# Substitutions in a minibinder against the U8 snoRNA-decapping enzyme

The target is the U8 snoRNA-decapping enzyme of Xenopus laevis.

Target sequence: MAESRSPDRGAKEDKPRPRNISREESLQLEGYKHACHALLHAPSQAKLFDRVPIRRVLLMMMRFDGRLGFPGGFVDTRDISLEEGLKRELEEELGPALATVEVTEDDYRSSQVREHPQKCVTHFYIKELKLEEIERIEAEAVNAKDHGLEVMGLIRVPLYTLRDRVGGLPAFLCNNFIGNSKSQLLYALRSLKLLREDQIQEVLKASHRLQY

Starting binder: SDEEEIEEIKKEIEDLKEDLDVLYQFQFSDLKQIQRIIEKIIKKNNTKKTEKLLKKVKNAKYELYQIHHELQSILNNMLEELK

Backbone model:
Amino acid sequence: MAESRSPDRGAKEDKPRPRNISREESLQLEGYKHACHALLHAPSQAKLFDRVPIRRVLLMMMRFDGRLGFPGGFVDTRDISLEEGLKRELEEELGPALATVEVTEDDYRSSQVREHPQKCVTHFYIKELKLEEIERIEAEAVNAKDHGLEVMGLIRVPLYTLRDRVGGLPAFLCNNFIGNSKSQLLYALRSLKLLREDQIQEVLKASHRLQY
Amino acid sequence: SDEEEIEEIKKEIEDLKEDLDVLYQFQFSDLKQIQRIIEKIIKKNNTKKTEKLLKKVKNAKYELYQIHHELQSILNNMLEELK
């Protein structure tokens, strides 16, 4: 919330920030558009260069405009459930391997609502899969309807920071992210306990030093 | 002061960039839905008219991106003038 503070001249009014809302409350709102996105992830025992633990595979995608985001999109809740719409978007963007993947209400994690510039709710899901399922999704992604068009490719998020203290996650966070997908990634890192808060702040600080 | 006014103007520009990006995403989503509908019509009975409509909606997606890019470029140039 936030009220402006600082010097008082013309204390600026805070732009309304997106706020948390429950899934159930969001569905009672009239005139709002809904978007659903999912983080698909799996544990991994792999080590980069036989040395740096990968720990977990987290999937994002690169869009036709070069920005990174989670798979998903807008869902028309008048006709289908959030999860049904999300599955359609996942199949179009990630391909036929998603036919056997169920994202359900149990995978729901958060919703944020905004009123400006347009009434919208964004819903975020986190779905743990087996590593073999992630690998099948990656192998069959070339058969997705959107492949090579609106989706330029799947990527794995590097969770590590290399010895130079910037390679890996700090450099990754310097990319252009669409919408709130960067905040969704940071939320997931906290929620899955992949990084402690002090580690997240250190990564963000290193990422800022790389930008001009 | 002039510094405070400049910082307020920069904030307004950044807010507008965010808002325009959100509005672009909404309109792009609508174009995706229009394309899905045209594709359903084509499955039932494809004609030269429906093929032309499909081409038109694909072009609309391209033009929408170009307009969005131009608006973002204008706002970025305004920020450069305030440095």

Every structure and outcome described here is computed, and none rests on a measurement of binding.

1. E8L, early in the binder's first helix, scores level with the starting design, which remains the reference. E8 has no stable partner, whereas leucine rests against target G10. Binder E12 also pairs with target R9, but these contacts near the target's N-terminus bring no net benefit.

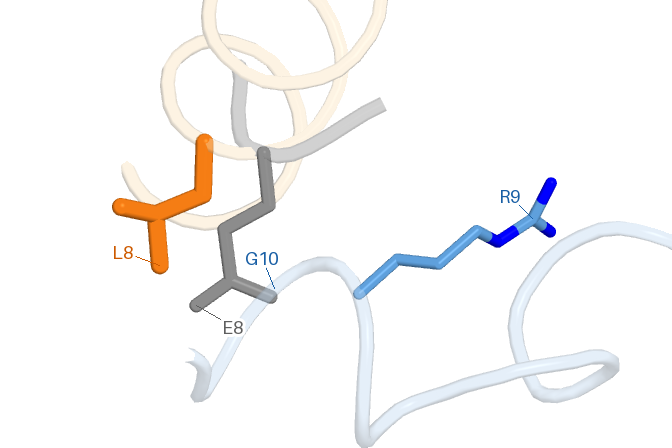
E8L beside target R9 and G10, with the old side chain gray, the new one orange and target residues blue. Dashes in these pictures mark polar contacts in a single prediction; the description keeps to bonds found in a majority of the models.

2. Y65Q, in the second helix, ranks lower. The tyrosine lies against target F64 and D65, and with glutamine the binder cannot be placed reliably. Lost aromatic packing may contribute, but so uncertain a model cannot establish the cause.

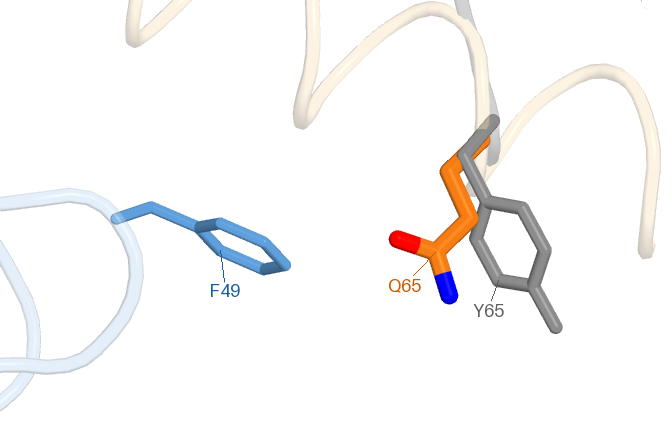
Y65Q with target F49, the old binder superimposed on the new pose.

3. With K40E, late in the first helix, predicted affinity rises. The lysine makes no lasting contact, while glutamate forms a salt bridge with target R78. Binder Q33 and R36 also engage D76 on the same target loop, so matching the arginine's charge plausibly helps seat this region. This mutant becomes the reference.

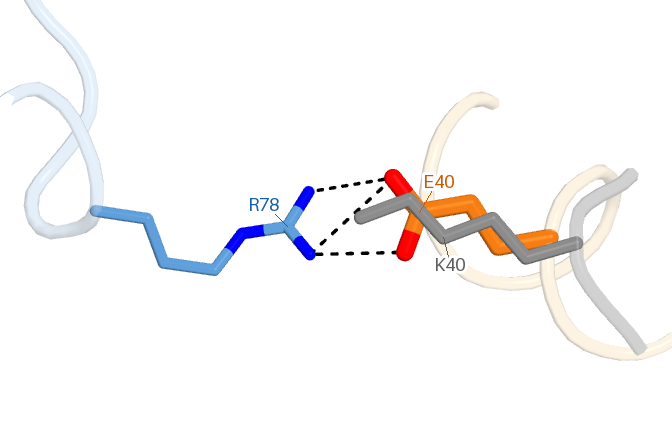
K40E and target R78.

4. L23V, midway along the first helix, leaves the ranking about the same and is not kept. Leucine touches target P117 and Q118, but the shorter valine reaches only P117. The Q118 contact from this position appears dispensable.

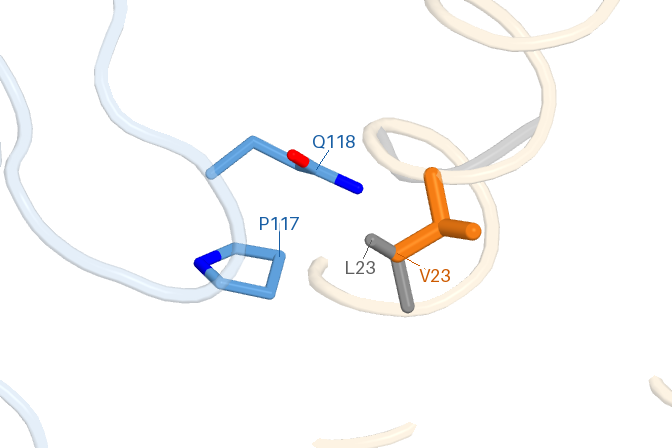
L23V beside target P117 and Q118.

5. K32A scores below the reference. This first-helix lysine forms salt bridges with target E89, E93 and E150. Alanine makes none of them, and binder R36 loses its own bridge to E89. The acidic patch seems to call for a long, positively charged side chain.

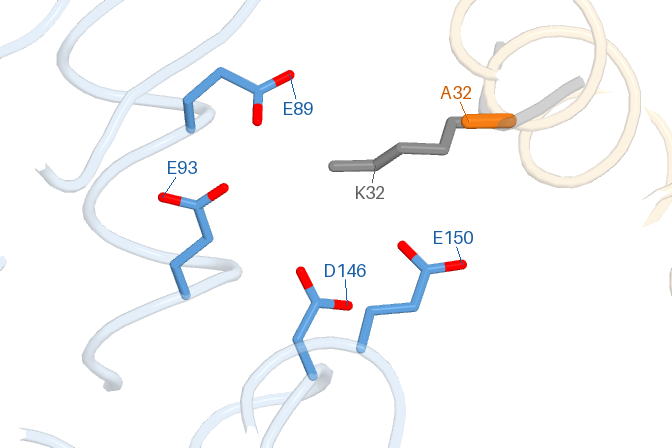
K32A with target E89, E93, D146 and E150.

6. Predicted affinity falls with D19Y. From the first helix, the aspartate pairs with target K15, hydrogen-bonds to H116 and touches P117. The mutant has no dependable pose, so it is only an inference that a bulky, neutral ring fits poorly where a small acid sat.

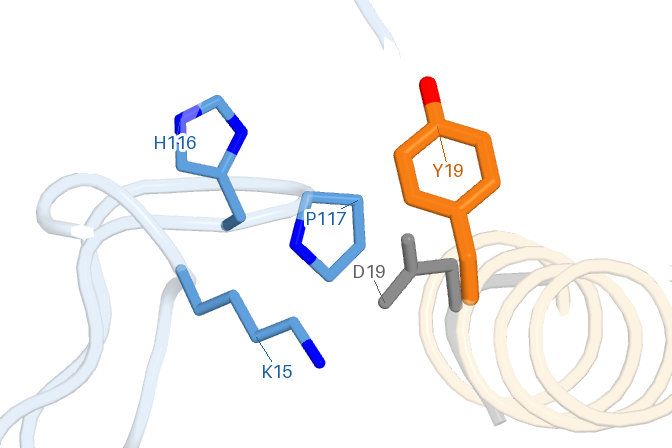
D19Y with target K15, H116 and P117.

7. F26V, in the middle of the first helix, ranks higher and is carried forward. Phenylalanine contacts target K33, F74, Q118 and C120. Valine keeps the first three, and binder L23 lets go of Q118. Lost contacts do not explain a gain, although a smaller hydrophobic group may sit here with less strain.

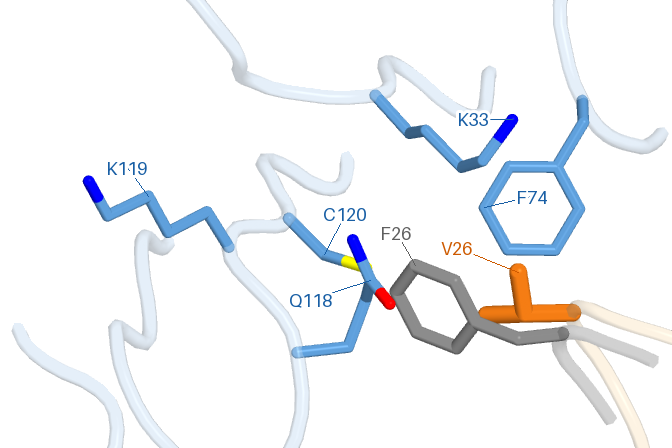
F26V among target K33, F74, Q118, K119 and C120.

8. D15E and E18W together score on a par with the reference, and neither first-helix substitution is retained. Glutamate at 15 replaces a backbone hydrogen bond to target K15 with a salt bridge. Tryptophan at 18 gives up a salt bridge to target R114 and instead lies against R114 and G179. The two exchanges may each be neutral, or they may cancel.

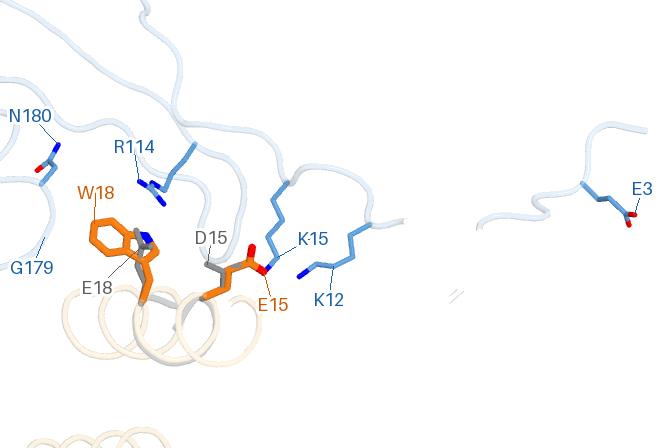
D15E and E18W with target residues including K15, R114 and G179.

9. The double mutant Q33E and K61R scores above the reference and replaces it. On the first helix, E33 keeps glutamine's contacts with target D76 and T77 and adds a hydrogen bond to the T77 backbone, though it brings a negative charge close to D76. On the second, R61 preserves the salt bridge to target E150. Binder K32 meanwhile trades target E89 for D146. This comparison alone cannot credit either substitution.

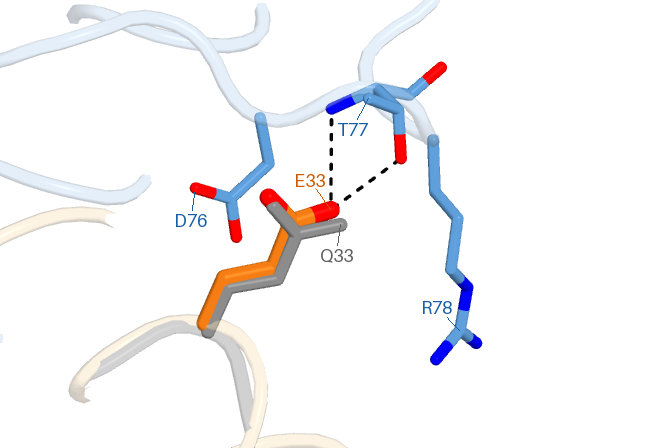
Q33E beside target D76, T77 and R78.

10. D30Q lowers predicted affinity. The first-helix aspartate forms a salt bridge with target K33, which glutamine only grazes. A neutral amide is apparently no substitute for the charge.

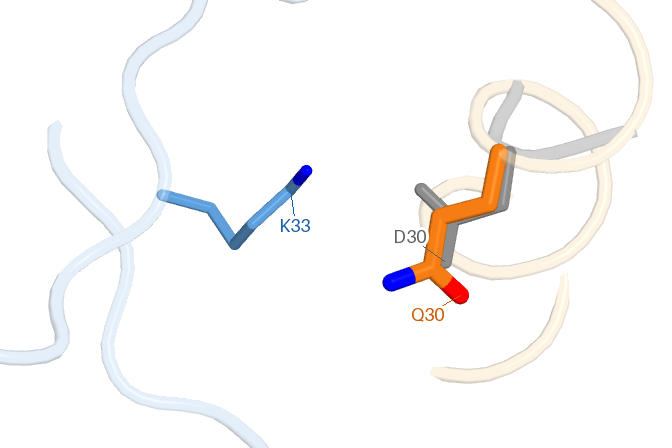
D30Q and target K33.

11. Q25V, also in the first helix, ranks far lower. Glutamine lies against target I178, and valine touches both I178 and F74. Further along, binder E33 loses its bond to the target T77 backbone and binder R36 its bridge to target E89. The short, branched side chain may shift how the helix sits, though the contacts do not clearly account for so large a drop.

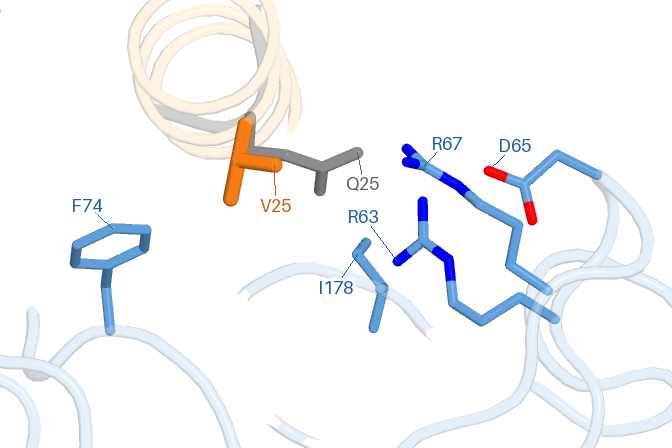
Q25V among target R63, D65, R67, F74 and I178.

12. Predicted affinity falls steeply with V22Q. This first-helix valine nestles against target R114 and P117. Glutamine keeps both contacts and adds hydrogen bonds to R114 and the backbone of target Q118, but binder E18 loses its salt bridge to R114. The new bonds probably fail to repay that loss and the cost of taking an amide out of water.

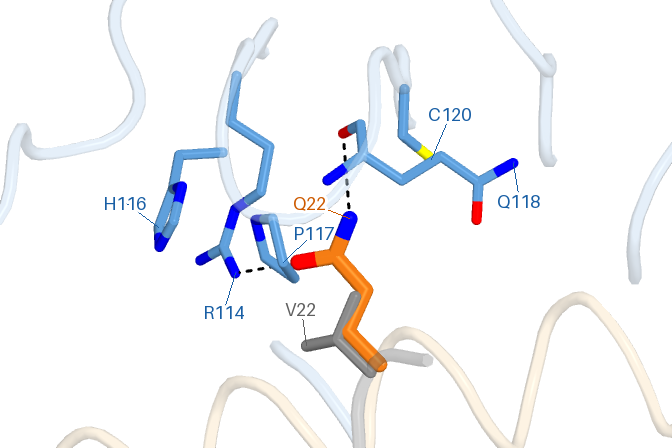
V22Q with target R114, H116, P117, Q118 and C120.

13. E33L scores below the reference. Leucine still touches target D76 and removes the like-charge pairing, but both hydrogen bonds to target T77 disappear, as does the bridge from binder R36 to D76. Hydrogen bonding to this loop appears to matter more than relieving the repulsion.

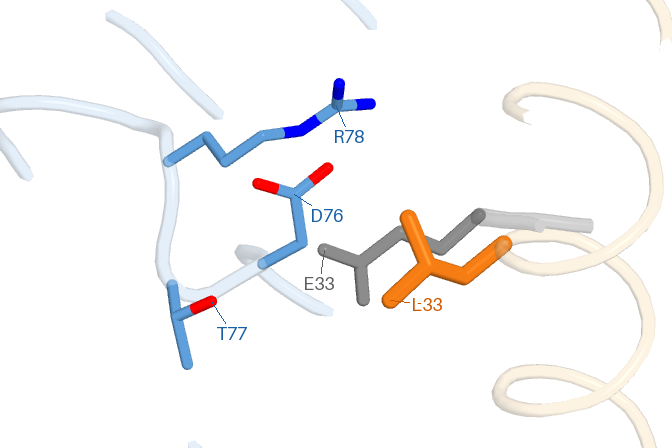
E33L beside target D76, T77 and R78.

14. Restoring glutamine with E33Q makes no appreciable difference, so E33 stays. Glutamine holds the contact with target D76 and both hydrogen bonds to T77, suggesting that this position needs polarity rather than charge. Because this mutant still carries R61, K61R becomes the likelier source of the gain in mutant 9.

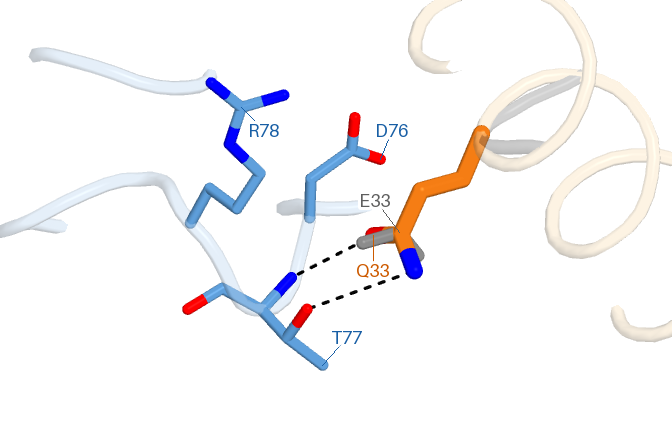
E33Q with target D76, T77 and R78.

15. D15Q ranks alongside the reference and is not adopted. Aspartate leans on target K15, whereas glutamine hydrogen-bonds to target R17, and binder D19 loses its bridge to K15. This target loop seems to accept several arrangements about equally.

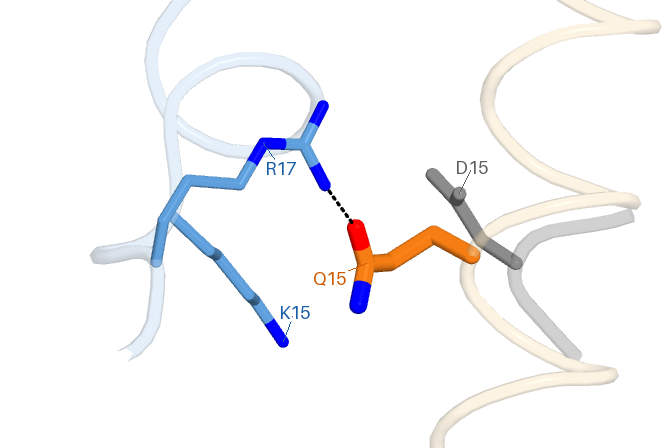
D15Q with target K15 and R17.

16. Combining D2E with Y65Q leaves predicted affinity essentially unchanged, and the reference stands. Neither acid at the binder's N-terminal position 2 has a steady partner. Q65 keeps the tyrosine's contact with target F64 but not with D65. The ring is therefore not always required, and the contacts do not show whether D2E or the substitutions adopted since mutant 2 make the difference.

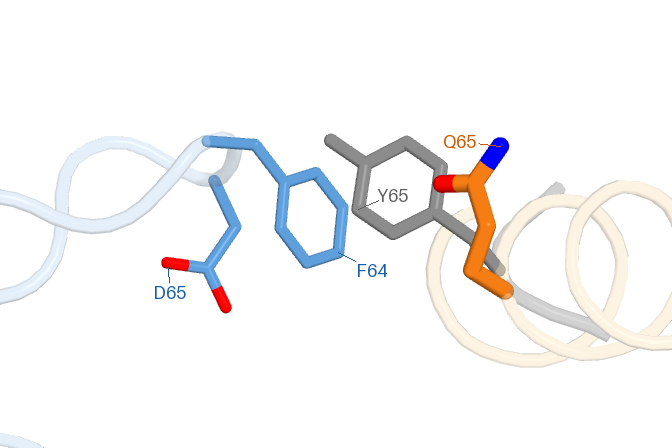
Y65Q beside target F64 and D65.

17. The reversal E40K ranks lower. The salt bridge to target R78 vanishes, lysine finds no replacement, and binder E33 loses its hold on target D76 and the T77 backbone. Together with mutant 3, this supports the idea that an acid here anchors the helix to that loop.

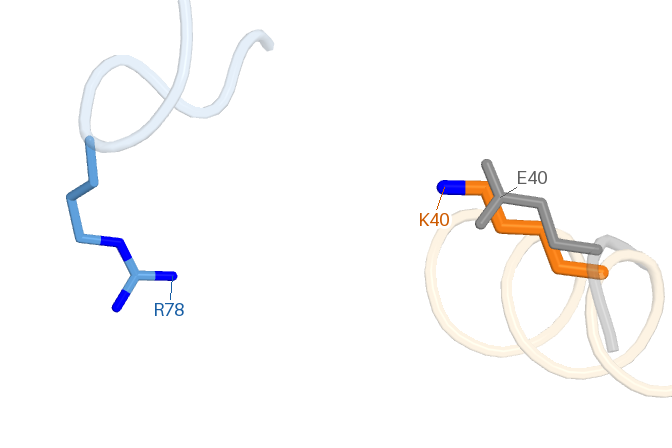
E40K and target R78.

The best design is mutant 9, which carries F26V, Q33E, K40E and K61R. It ranks far higher than the starting design, and its interface is predicted with moderate confidence.

Final binder: SDEEEIEEIKKEIEDLKEDLDVLYQVQFSDLKEIQRIIEEIIKKNNTKKTEKLLKKVKNARYELYQIHHELQSILNNMLEELK

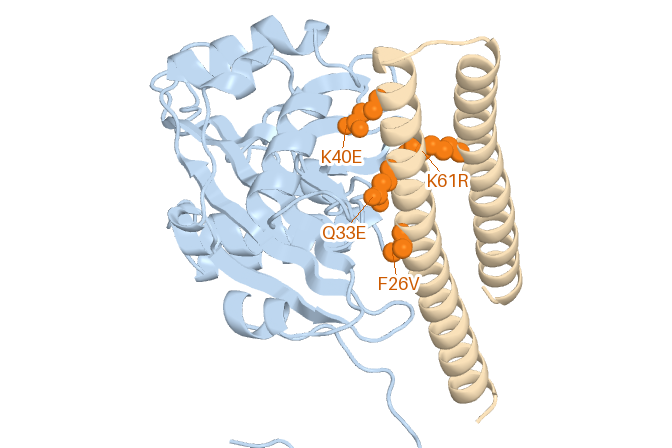
The final complex, with the target pale blue, the binder pale orange and side chains that differ from the start as orange spheres.

The predictions favor a first helix with compact hydrophobic side chains at its center and matched charges on either side. Valine suits binder position 22, against target R114 and P117, and is preferred to phenylalanine at 26, against target K33, F74 and Q118. That preference does not extend to position 25, where glutamine scores far above valine.

Around this center, the models favor acids at binder positions 19, 30 and 40, facing target K15, K33 and R78 respectively. They also favor long basic side chains at 32 and 61 near target E150, with arginine probably the better choice at 61. Position 33 is best served by a hydrogen-bonding partner for target T77, either glutamate or glutamine. Tyrosine is the safer option at 65, while positions 2, 8, 15, 18 and 23 tolerate the substitutions tried, some of them only tested in pairs.

The changes to avoid, as predicted, are removing the charges at 30 and 32, reversing the one at 40, and placing tyrosine at 19 or leucine at 33. Extra contacts alone are a poor guide: V22Q and Q25V both add them locally, yet produce the largest falls in predicted affinity.